# Editing a minibinder against 5-carboxymethyl-2-hydroxymuconate isomerase

The starting design is an 80-residue helical minibinder that lays its second and third helices, and the loop between them, across 5-carboxymethyl-2-hydroxymuconate isomerase from Alphaproteobacteria.

Target: MPHLSIQYSPQLDQSHDIKALCEQLGEVMVETGVFPRAGVRVRAFPAHHEFVADGHPDNAFVAMQAFVGAGRSLEDKQGAGSAIYAVAEAFFSDRLAGGHFLLSFEIFENDPALSWKRNTILPRLKVEAEPR

Starting binder: GMRELEERYDAILEEALRELAPPRYRERIRRYARRFYRKALRPAVEQSRRVPLALFDDVARRIVLFLVRRQLRRLEAADD

Computed backbone of the complex, before any changes:
Amino acid sequence: MPHLSIQYSPQLDQSHDIKALCEQLGEVMVETGVFPRAGVRVRAFPAHHEFVADGHPDNAFVAMQAFVGAGRSLEDKQGAGSAIYAVAEAFFSDRLAGGHFLLSFEIFENDPALSWKRNTILPRLKVEAEPR
Amino acid sequence: GMRELEERYDAILEEALRELAPPRYRERIRRYARRFYRKALRPAVEQSRRVPLALFDDVARRIVLFLVRRQLRRLEAADD
């Protein structure tokens, strides 16, 4: 089951809706067709302390990591990753137009022998989707 | 505004379909790519205070290329 972790400069809360970012990146993960909805989750953490590049007070960052299960081709992972990153670029396009912003994204694949999960959301969604 | 961005996305999509997709798949891929715009890309663009057109075009091209290629691969596999 895929999940996306985001760390970001707290100043961005004053100018951008980080809750909306999480929601929209979750939709991206589903709409790529690579990840099933029931396992997708996205969360963001403001950095309590940070230093970015030259330490300029206007500097801000967003760092994102996806953790995905095994079994997907490199092509699918690269394509989904490119789409996730591109939507984040659109979201922060105002900051990317300036000189004080760093956006990054990496994908990490889980070893199936070292992954444990139990998902109660999936069966609930199946019941809700049944015809009446 | 947002209408202009949607028109640019659609133009990029039509070029990619013409270059990459056999005619029999174009409408299905178009519907999928337009759904992606509506559900994923447009809301993200709406959150930004300023969207430079060059950045939007670059983002749109990368998304469209991925969507067209992936959907084409899926449709071809289903026809096997």
């Amino acid at each position: 089951m895929p999940h996306l972790s985001i760390q970001y400069s707290p100043q961005l809360d004053q100018s951008h809706d980080i809750k909306a970012l999480c929601e929209q990146l979750g939709e991206v993960m589903v709409e790529t067709g690579v990840f099933p909805r029931a396992g997708v989750r996205v969360r963001a953490f403001p950095a309590h302390h940070e230093f970015v590049a030259d330490g300029h007070p206007d500097n801000a960052f967003v760092a994102m990591q996806a953790f995905v299960g095994a079994g997907r081709s490199l092509e699918d992972k690269q394509g989904a990753g490119s789409a996730i990153y591109a939507v984040a670029e659109a979201f922060f396009s105002d900051r990317l137009a300036g000189g004080h912003f760093l956006l990054s994204f990496e994908i990490f694949e889980n070893d199936p022998a070292l992954s444990w999960k139990r998902n109660t959301i999936l069966p609930r969604l199946k019941v809700e989707a049944e015809p009446r | 505004g947002m209408r202009e961005l949607e028109e640019r996305y659609d133009a990029i999509l039509e070029e990619a379909l013409r270059e990459l997709a056999p005619p029999r798949y174009r409408e299905r891929i178009r519907r999928y790519a337009r759904r992606f715009y509506r559900k994923a890309l447009r809301p993200a663009v709406e959150q930004s205070r300023r969207v430079p057109l060059a950045l939007f075009d670059d983002v749109a091209r990368r998304i469209v290329l991925f969507l067209v290629r992936r959907q084409l691969r899926r449709l071809e596999a289903a026809d096997d």

Binder helix 2 runs past target Glu31, Val28 and Phe91. The loop meets target Ser93 and Asp94, and helix 3 follows the target helix from Glu89 back to Glu75. All structures and binding effects here are computed estimates that experiments would have to confirm. Each variant is compared with the parent sequence, meaning the best design up to that point.

## Variant 1: A44L, R49G, P52I, R73Q

This variant is predicted to reduce affinity sharply, and the model cannot place it reliably. In the parent sequence, binder Ala44 sits against target Phe91, Arg49 and Pro52 meet target Asp94 and Ser93, and Arg73 pairs with target Glu75 and Asp76. Crowding, a looser loop or the lost charge could each contribute.

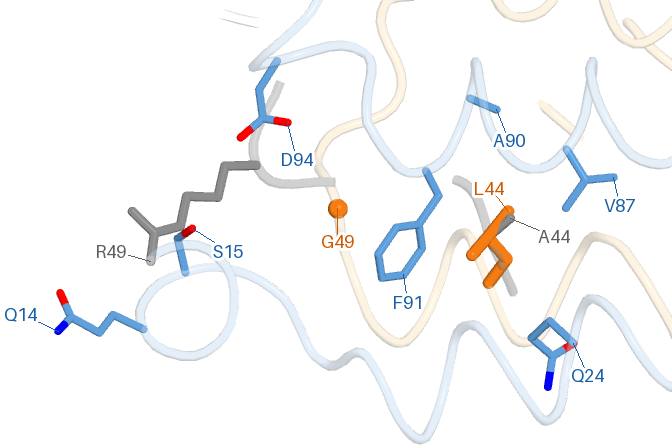
A44L and R49G near target Phe91 and Asp94, with old side chains gray, new ones orange and target residues blue. In every panel, a dashed line is a polar contact in that particular model; the discussion ignores those that don't recur across predictions.

## Variant 2: R50K, L55V, F66W, R70E

Against the parent sequence, this set likely loses on binding by a wide margin. Binder Lys50 keeps the backbone hydrogen bonds, but the shorter Val55 no longer reaches target Leu96, and Trp66 trades target Thr32 and Ala83 for Ala80. Binder Glu70 replaces a salt bridge to target Asp76 with a like-charge approach, a plausible source of repulsion.

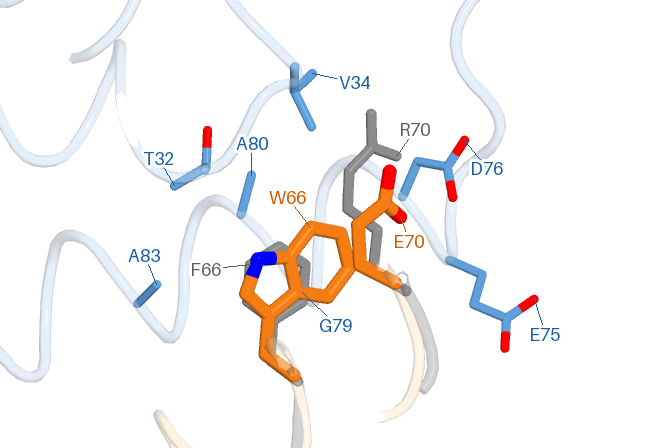
F66W and R70E with target Thr32, Asp76, Gly79, Ala80 and Ala83.

## Variant 3: F36T

The computed call on F36T is neutral. In helix 2, binder Phe36 touches target Glu31, Thr32 and Val87, whereas threonine reaches only Glu31 but hydrogen-bonds to it. The polar gain may offset the lost packing. The edit is not kept.

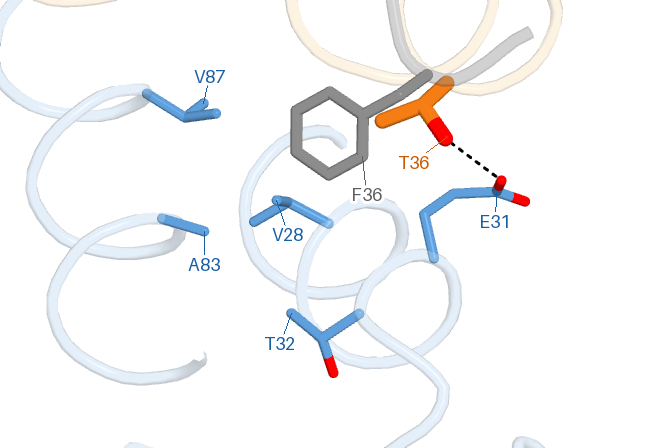
F36T with target Glu31, Thr32 and Val87.

## Variant 4: P43H, S48L, R62I, I63M

Predicted affinity is far down, with no dependable bound arrangement. Leucine cannot make the side-chain hydrogen bonding that binder Ser48 offers near target Ser93 and Asp94, and isoleucine cannot replace the salt bridge from binder Arg62 to target Glu89. The other edits alter residues facing target Gln24 and Ala86, so the cause remains open.

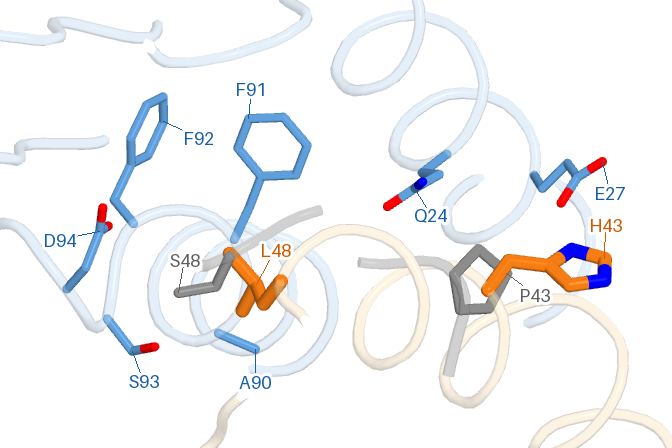
S48L and P43H with target Gln24, Ser93 and Asp94.

## Variant 5: A40Y

With A40Y built in, the target is expected to find the binder a tighter partner. Binder Ala40, in helix 2, touches only target Val28. Tyrosine spreads across target Glu27, Val28 and Glu31 and hydrogen-bonds to Glu31, suggesting that this patch suits a broad ring with a polar tip. Binder Tyr32 also shifts from the target backbone to the Glu31 side chain. A40Y joins the parent sequence.

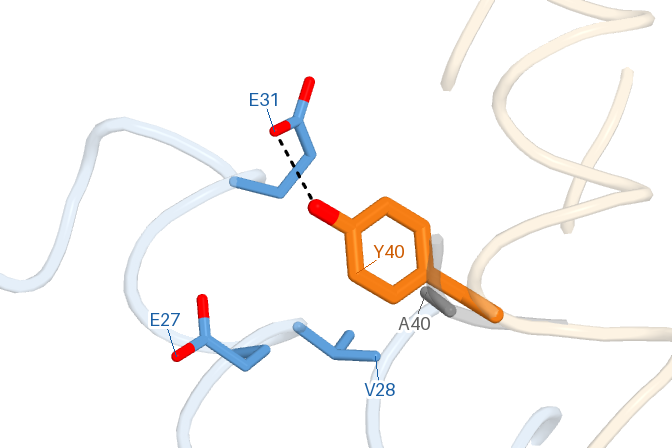
A40Y with target Glu27, Val28 and Glu31.

## Variant 6: Y32F, K39R, R49G, V59S

In the modelled complex, this is a strongly affinity-reducing combination. Without its hydroxyl, binder Phe32 loses the hydrogen bond to target Glu31 and only grazes it. Binder Gly49 gives up both the backbone hydrogen bond and the salt bridge to target Asp94. Binder Ser59 gains a hydrogen bond to target Glu89, evidently too little compensation, and position 39 makes no lasting contact either way.

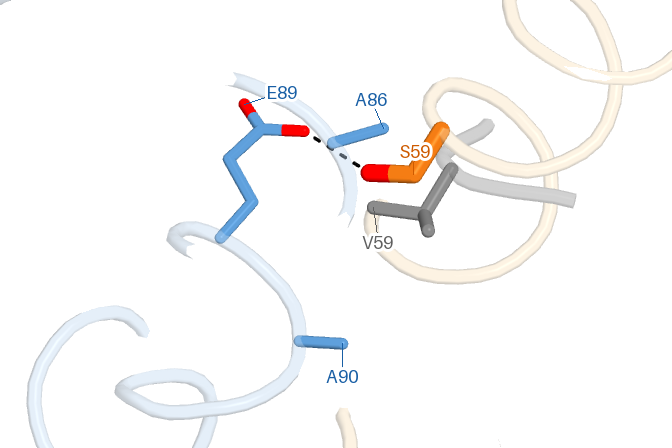
V59S with target Ala86, Glu89 and Ala90.

## Variant 7: V45A, R49A, L55Q, F66N

These edits likely win on binding. In helix 3, binder Gln55 still touches target Leu96 and adds hydrogen bonds to the backbone of Ser93 and Ala97. Binder Asn66 gives up phenylalanine's wider packing but bonds to the backbone of target Gly79. Binder Ala49 loses the salt bridge to target Asp94 while keeping the backbone bond, and position 45 stays marginal.

Amides that satisfy exposed backbone could explain the gain, though no edit is isolated. All four are carried forward.

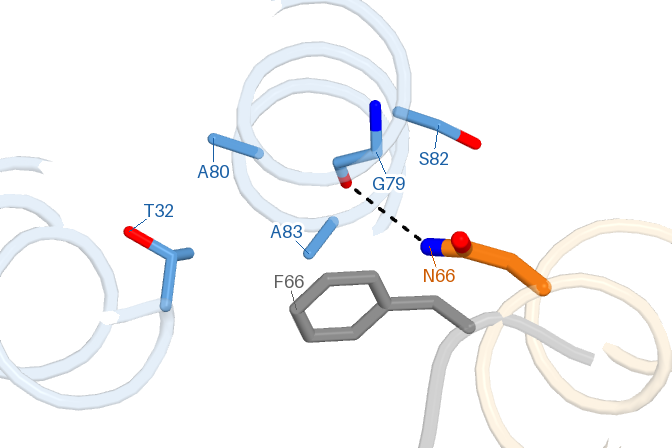
F66N with target Thr32, Gly79 and Ala83.

## Variant 8: Q71L

The predicted effect of Q71L is neutral. Neither glutamine nor leucine at this helix 3 position keeps in touch with the target, so the added hydrophobic surface presumably has no partner. Binder Gln71 stays.

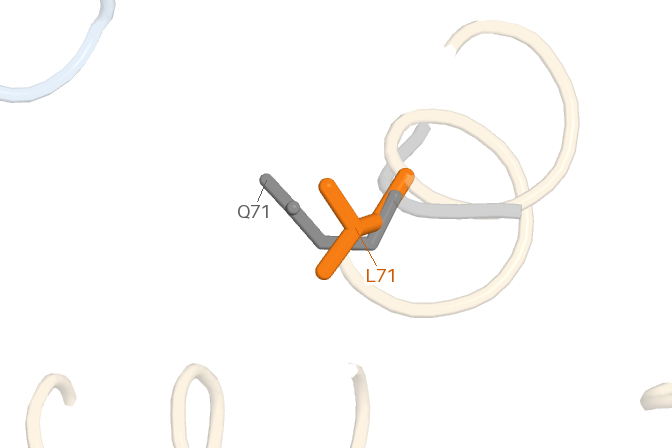
Q71L, with no target residue close enough to be drawn.

## Variant 9: Y40H, Q47A, P52S, N66F

Computed affinity falls steeply. Binder His40 covers the same patch as tyrosine but here lacks the hydrogen bond to target Glu31, while Ala47 still meets target Phe91. Binder Ser52 exchanges proline's contact with target Ser93 and Ala97 for a backbone bond, and may loosen the loop. Binder Phe66 touches more of the target than asparagine but loses the bond to target Gly79.

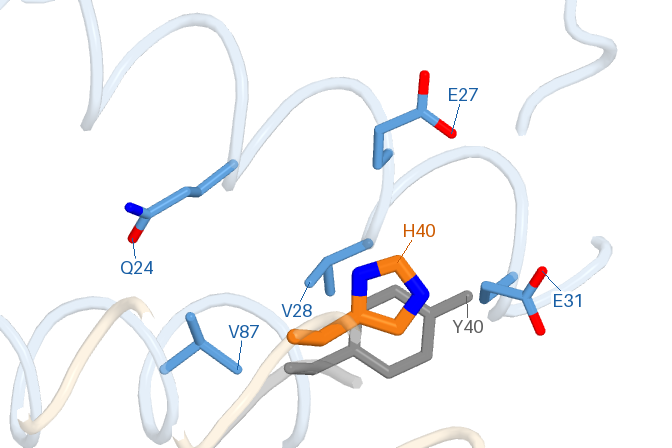
Y40H with target Glu27, Val28 and Glu31.

## Variant 10: P43N, A44Q, N66T, R73L

The target is predicted to find this a much looser partner, and no trustworthy complex emerges. Binder Ala44 nestles among target Val87, Ala90 and Phe91, where glutamine may be too large and polar. The other edits disturb binder residues that bond to target Gln24, Gly79 and Glu75, and their shares cannot be separated.

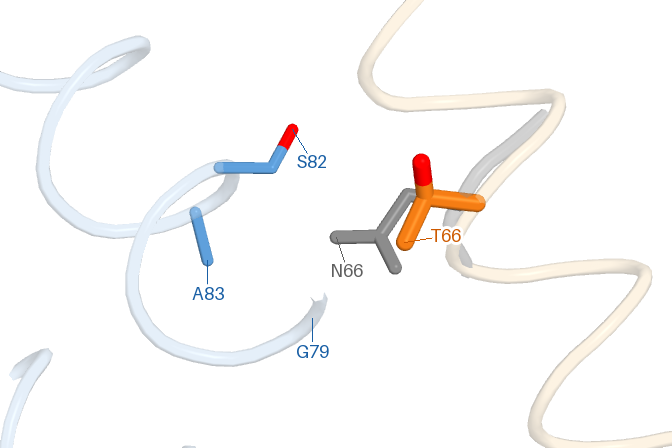
N66T near target Gly79, Ser82 and Ala83, with the variant laid onto the earlier design's pose.

## Variant 11: R35S, I63E, N66P

This variant is modelled as greatly affinity-reducing, with its placement left uncertain. Serine removes the charge that binder Arg35 pairs with target Glu31. Glutamate brings a charge to binder position 63, which faces the nonpolar target Ala83 and Ala86. Proline at 66 lacks the amide that bonds to target Gly79 and may distort helix 3.

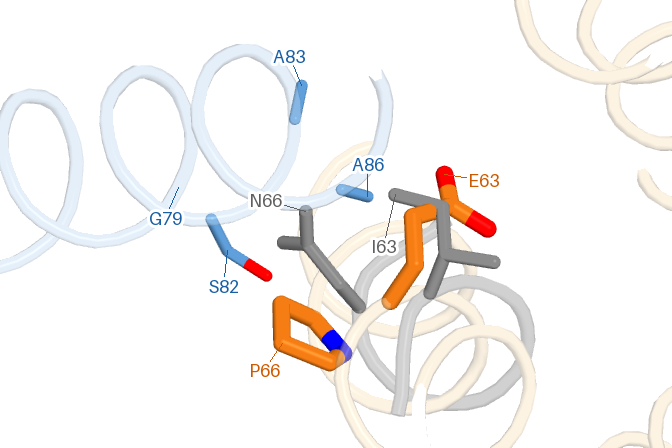
I63E and N66P with target Gly79, Ala83 and Ala86.

## Variant 12: Y40L, S48N, R50Y, V59T

This set likely loses heavily on binding. Binder Leu40 keeps the packing but cannot hydrogen-bond to target Glu31. In the loop, Asn48 bonds to the backbone of target Phe91 instead of Asp94, and Tyr50 loses the backbone pairing with Asp94. Binder Thr59 drops target Ala86. New salt bridges from binder Lys39 to target Glu27 and Glu31 do not rescue the variant.

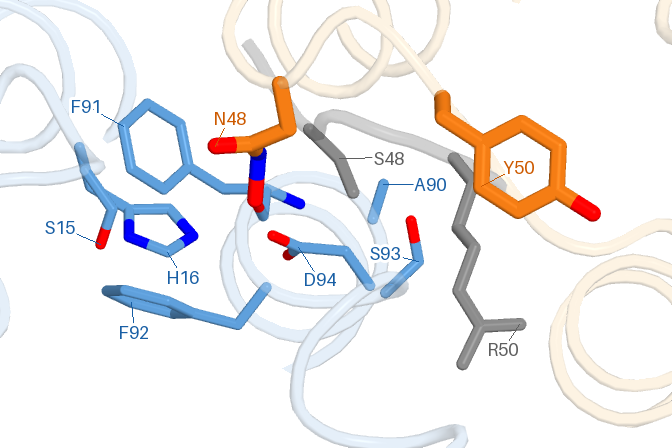
S48N and R50Y with target Phe91, Ser93 and Asp94.

## Variant 13: Y40H, Q55L, N66F

The computed call is unfavorable. Binder His40 retains tyrosine's contacts this time, including the hydrogen bond to target Glu31. Binder Leu55 and Phe66 restore the starting residues, which touch the target but cannot bond to its backbone at Ser93, Ala97 and Gly79. This supports the inference that at least one of the two amides matters.

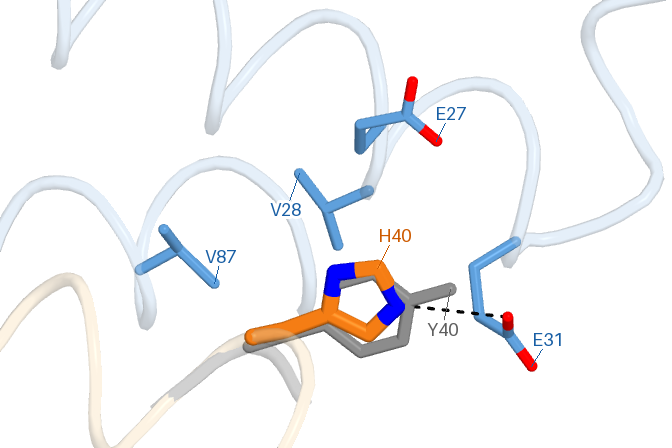
Y40H with target Glu27, Val28, Glu31 and Val87.

## Variant 14: P52K

Predicted affinity drops far with this single edit. Binder Pro52 rests against target Ser93 and Ala97, whereas lysine finds no stable contact. Further away, binder Tyr32 and Phe36 lose target Glu31. Proline probably both supplies a compact contact surface and holds the loop in a shape that positions the helices.

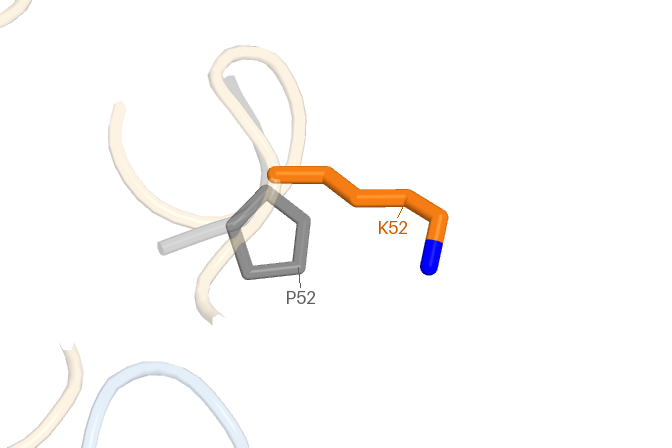
P52K, with the old binder laid onto the new pose and no target residue close enough to be drawn.

## Variant 15: S48L, Q55S, V59Q

These edits are expected to make a far looser partner for the target. Binder Leu48 loses the hydrogen bonds to target Asp94, and Ser55 appears too short to reach target Ser93, Leu96 or Ala97. Binder Gln59 leaves target Ala86 and Glu89 to bond with Ser82. The binder shifts position, consistent with a weakened anchor around the loop.

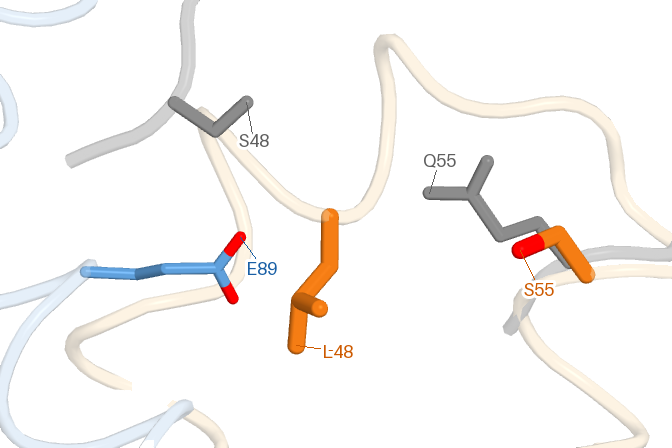
S48L and Q55S with target Glu89, the old binder laid onto the new pose.

## Variant 16: Y25D, Q47M, I63L

This combination is predicted to enhance affinity. At the end of helix 2, binder Met47 keeps target Phe91 and also reaches Asp17, and its flexible nonpolar chain plausibly suits the aromatic ring. Binder Leu63 touches target Ala83 and Ala86 just as isoleucine does, and position 25 stays off the interface. The contacts do not establish which edit helps, and all three enter the parent sequence.

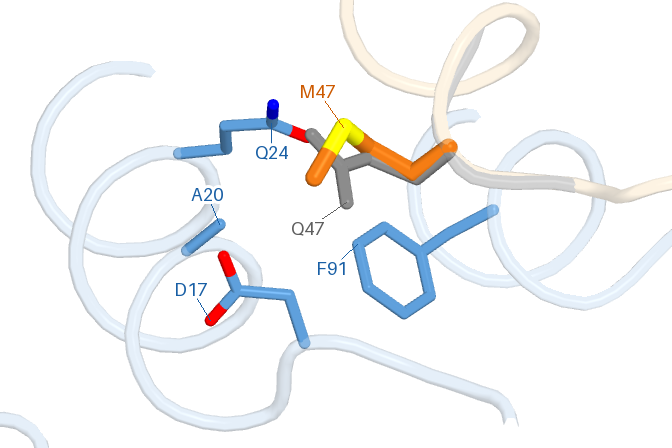
Q47M with target Asp17, Ala20, Gln24 and Phe91.

## Variant 17: F36I, A49K, Q55I, N66H

Against the parent sequence, this set likely loses on binding. Binder Ile36 no longer reaches target Val87, while Lys49 keeps target Asp94 and adds Ser15. Binder Ile55 and His66 both make contact without the hydrogen bonds to the target backbone, so a loss again accompanies removal of the two amides.

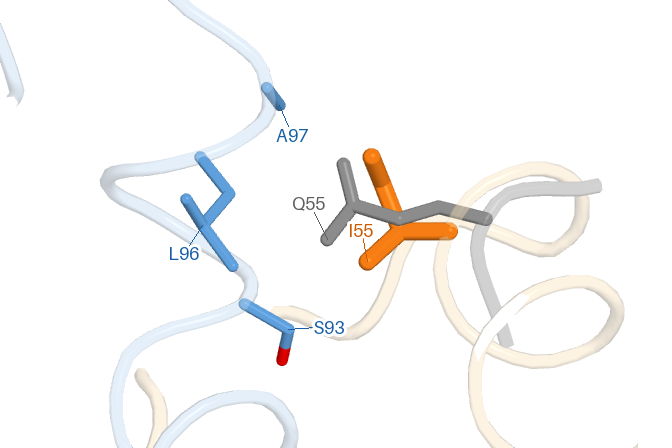
Q55I with target Ser93, Leu96 and Ala97.

## Variant 18: R35E, F36Y, P52D

The modelled effect is strongly unfavorable. Reversing the charge at binder position 35 removes its salt bridge to target Glu31, and Tyr36 loses target Val87. Binder Asp52 still touches target Ala97 and adds a backbone bond to Ser93, but lacks proline's rigidity. Binder Tyr40 also loses its bond to target Glu31.

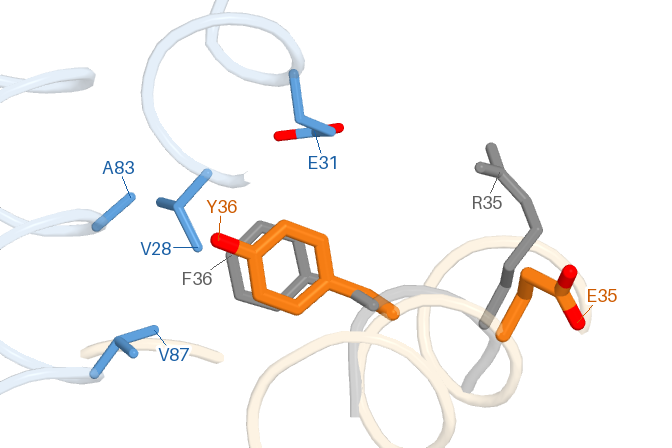
F36Y and R35E with target Glu31 and Val87.

## Variant 19: Y40H

Predicted affinity is flat. Binder His40 matches tyrosine's coverage of target Glu27, Val28 and Glu31 and keeps the Glu31 hydrogen bond, so either polar ring seems to serve. This suggests that the losses in variants 9 and 13 owe more to their other edits. Tyrosine stays.

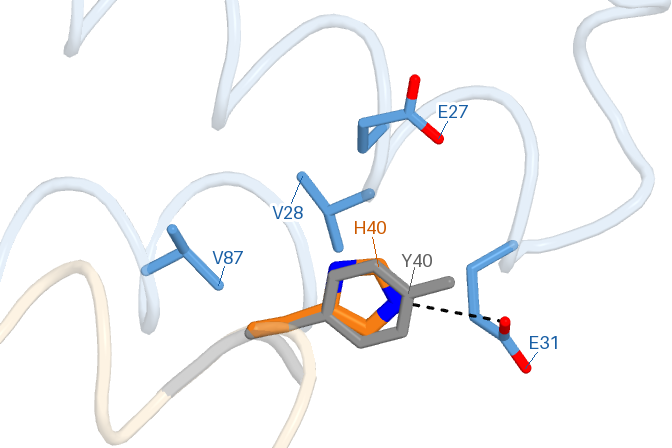
Y40H with target Glu27, Val28 and Glu31.

## The final design

Variant 16 is the best overall, with a confidently modelled interface and predicted binding far better than the start. It carries Y25D, A40Y, V45A, Q47M, R49A, L55Q, I63L and F66N.

Final binder: GMRELEERYDAILEEALRELAPPRDRERIRRYARRFYRKYLRPAAEMSARVPLAQFDDVARRLVLNLVRRQLRRLEAADD

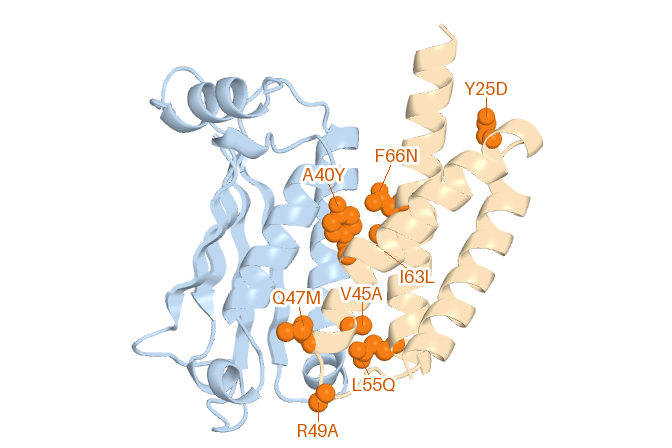
The final complex, with the target pale blue, the binder pale orange and side chains that differ from the start as orange spheres.

## What this target wants from a binder

On helix 2, the predictions favor a polar ring, tyrosine or histidine, at binder position 40, lying over target Val28 and bonding to Glu31. Binder Tyr32 and Arg35 surround the same glutamate, while position 36 tolerates phenylalanine or threonine. Small Ala44 and flexible Met47 appear to suit the surface around target Phe91.

In the loop, they favor keeping Pro52 and the hydrogen bonds from binder positions 48 to 50 to target Asp94. On helix 3, they favor amides at 55 and 66 that reach the target backbone, nonpolar residues at 59 and 63 against target Ala86, and arginines at 62 and 73 facing target Glu89 and Asp76.

They argue against replacing Pro52, putting glycine at 49, enlarging positions 44 or 48, and placing acids at 35, 63 or 70. The effects at positions 40 and 52 and the tolerance at 36 rest on single edits, while the other preferences are inferred from contacts and combined changes.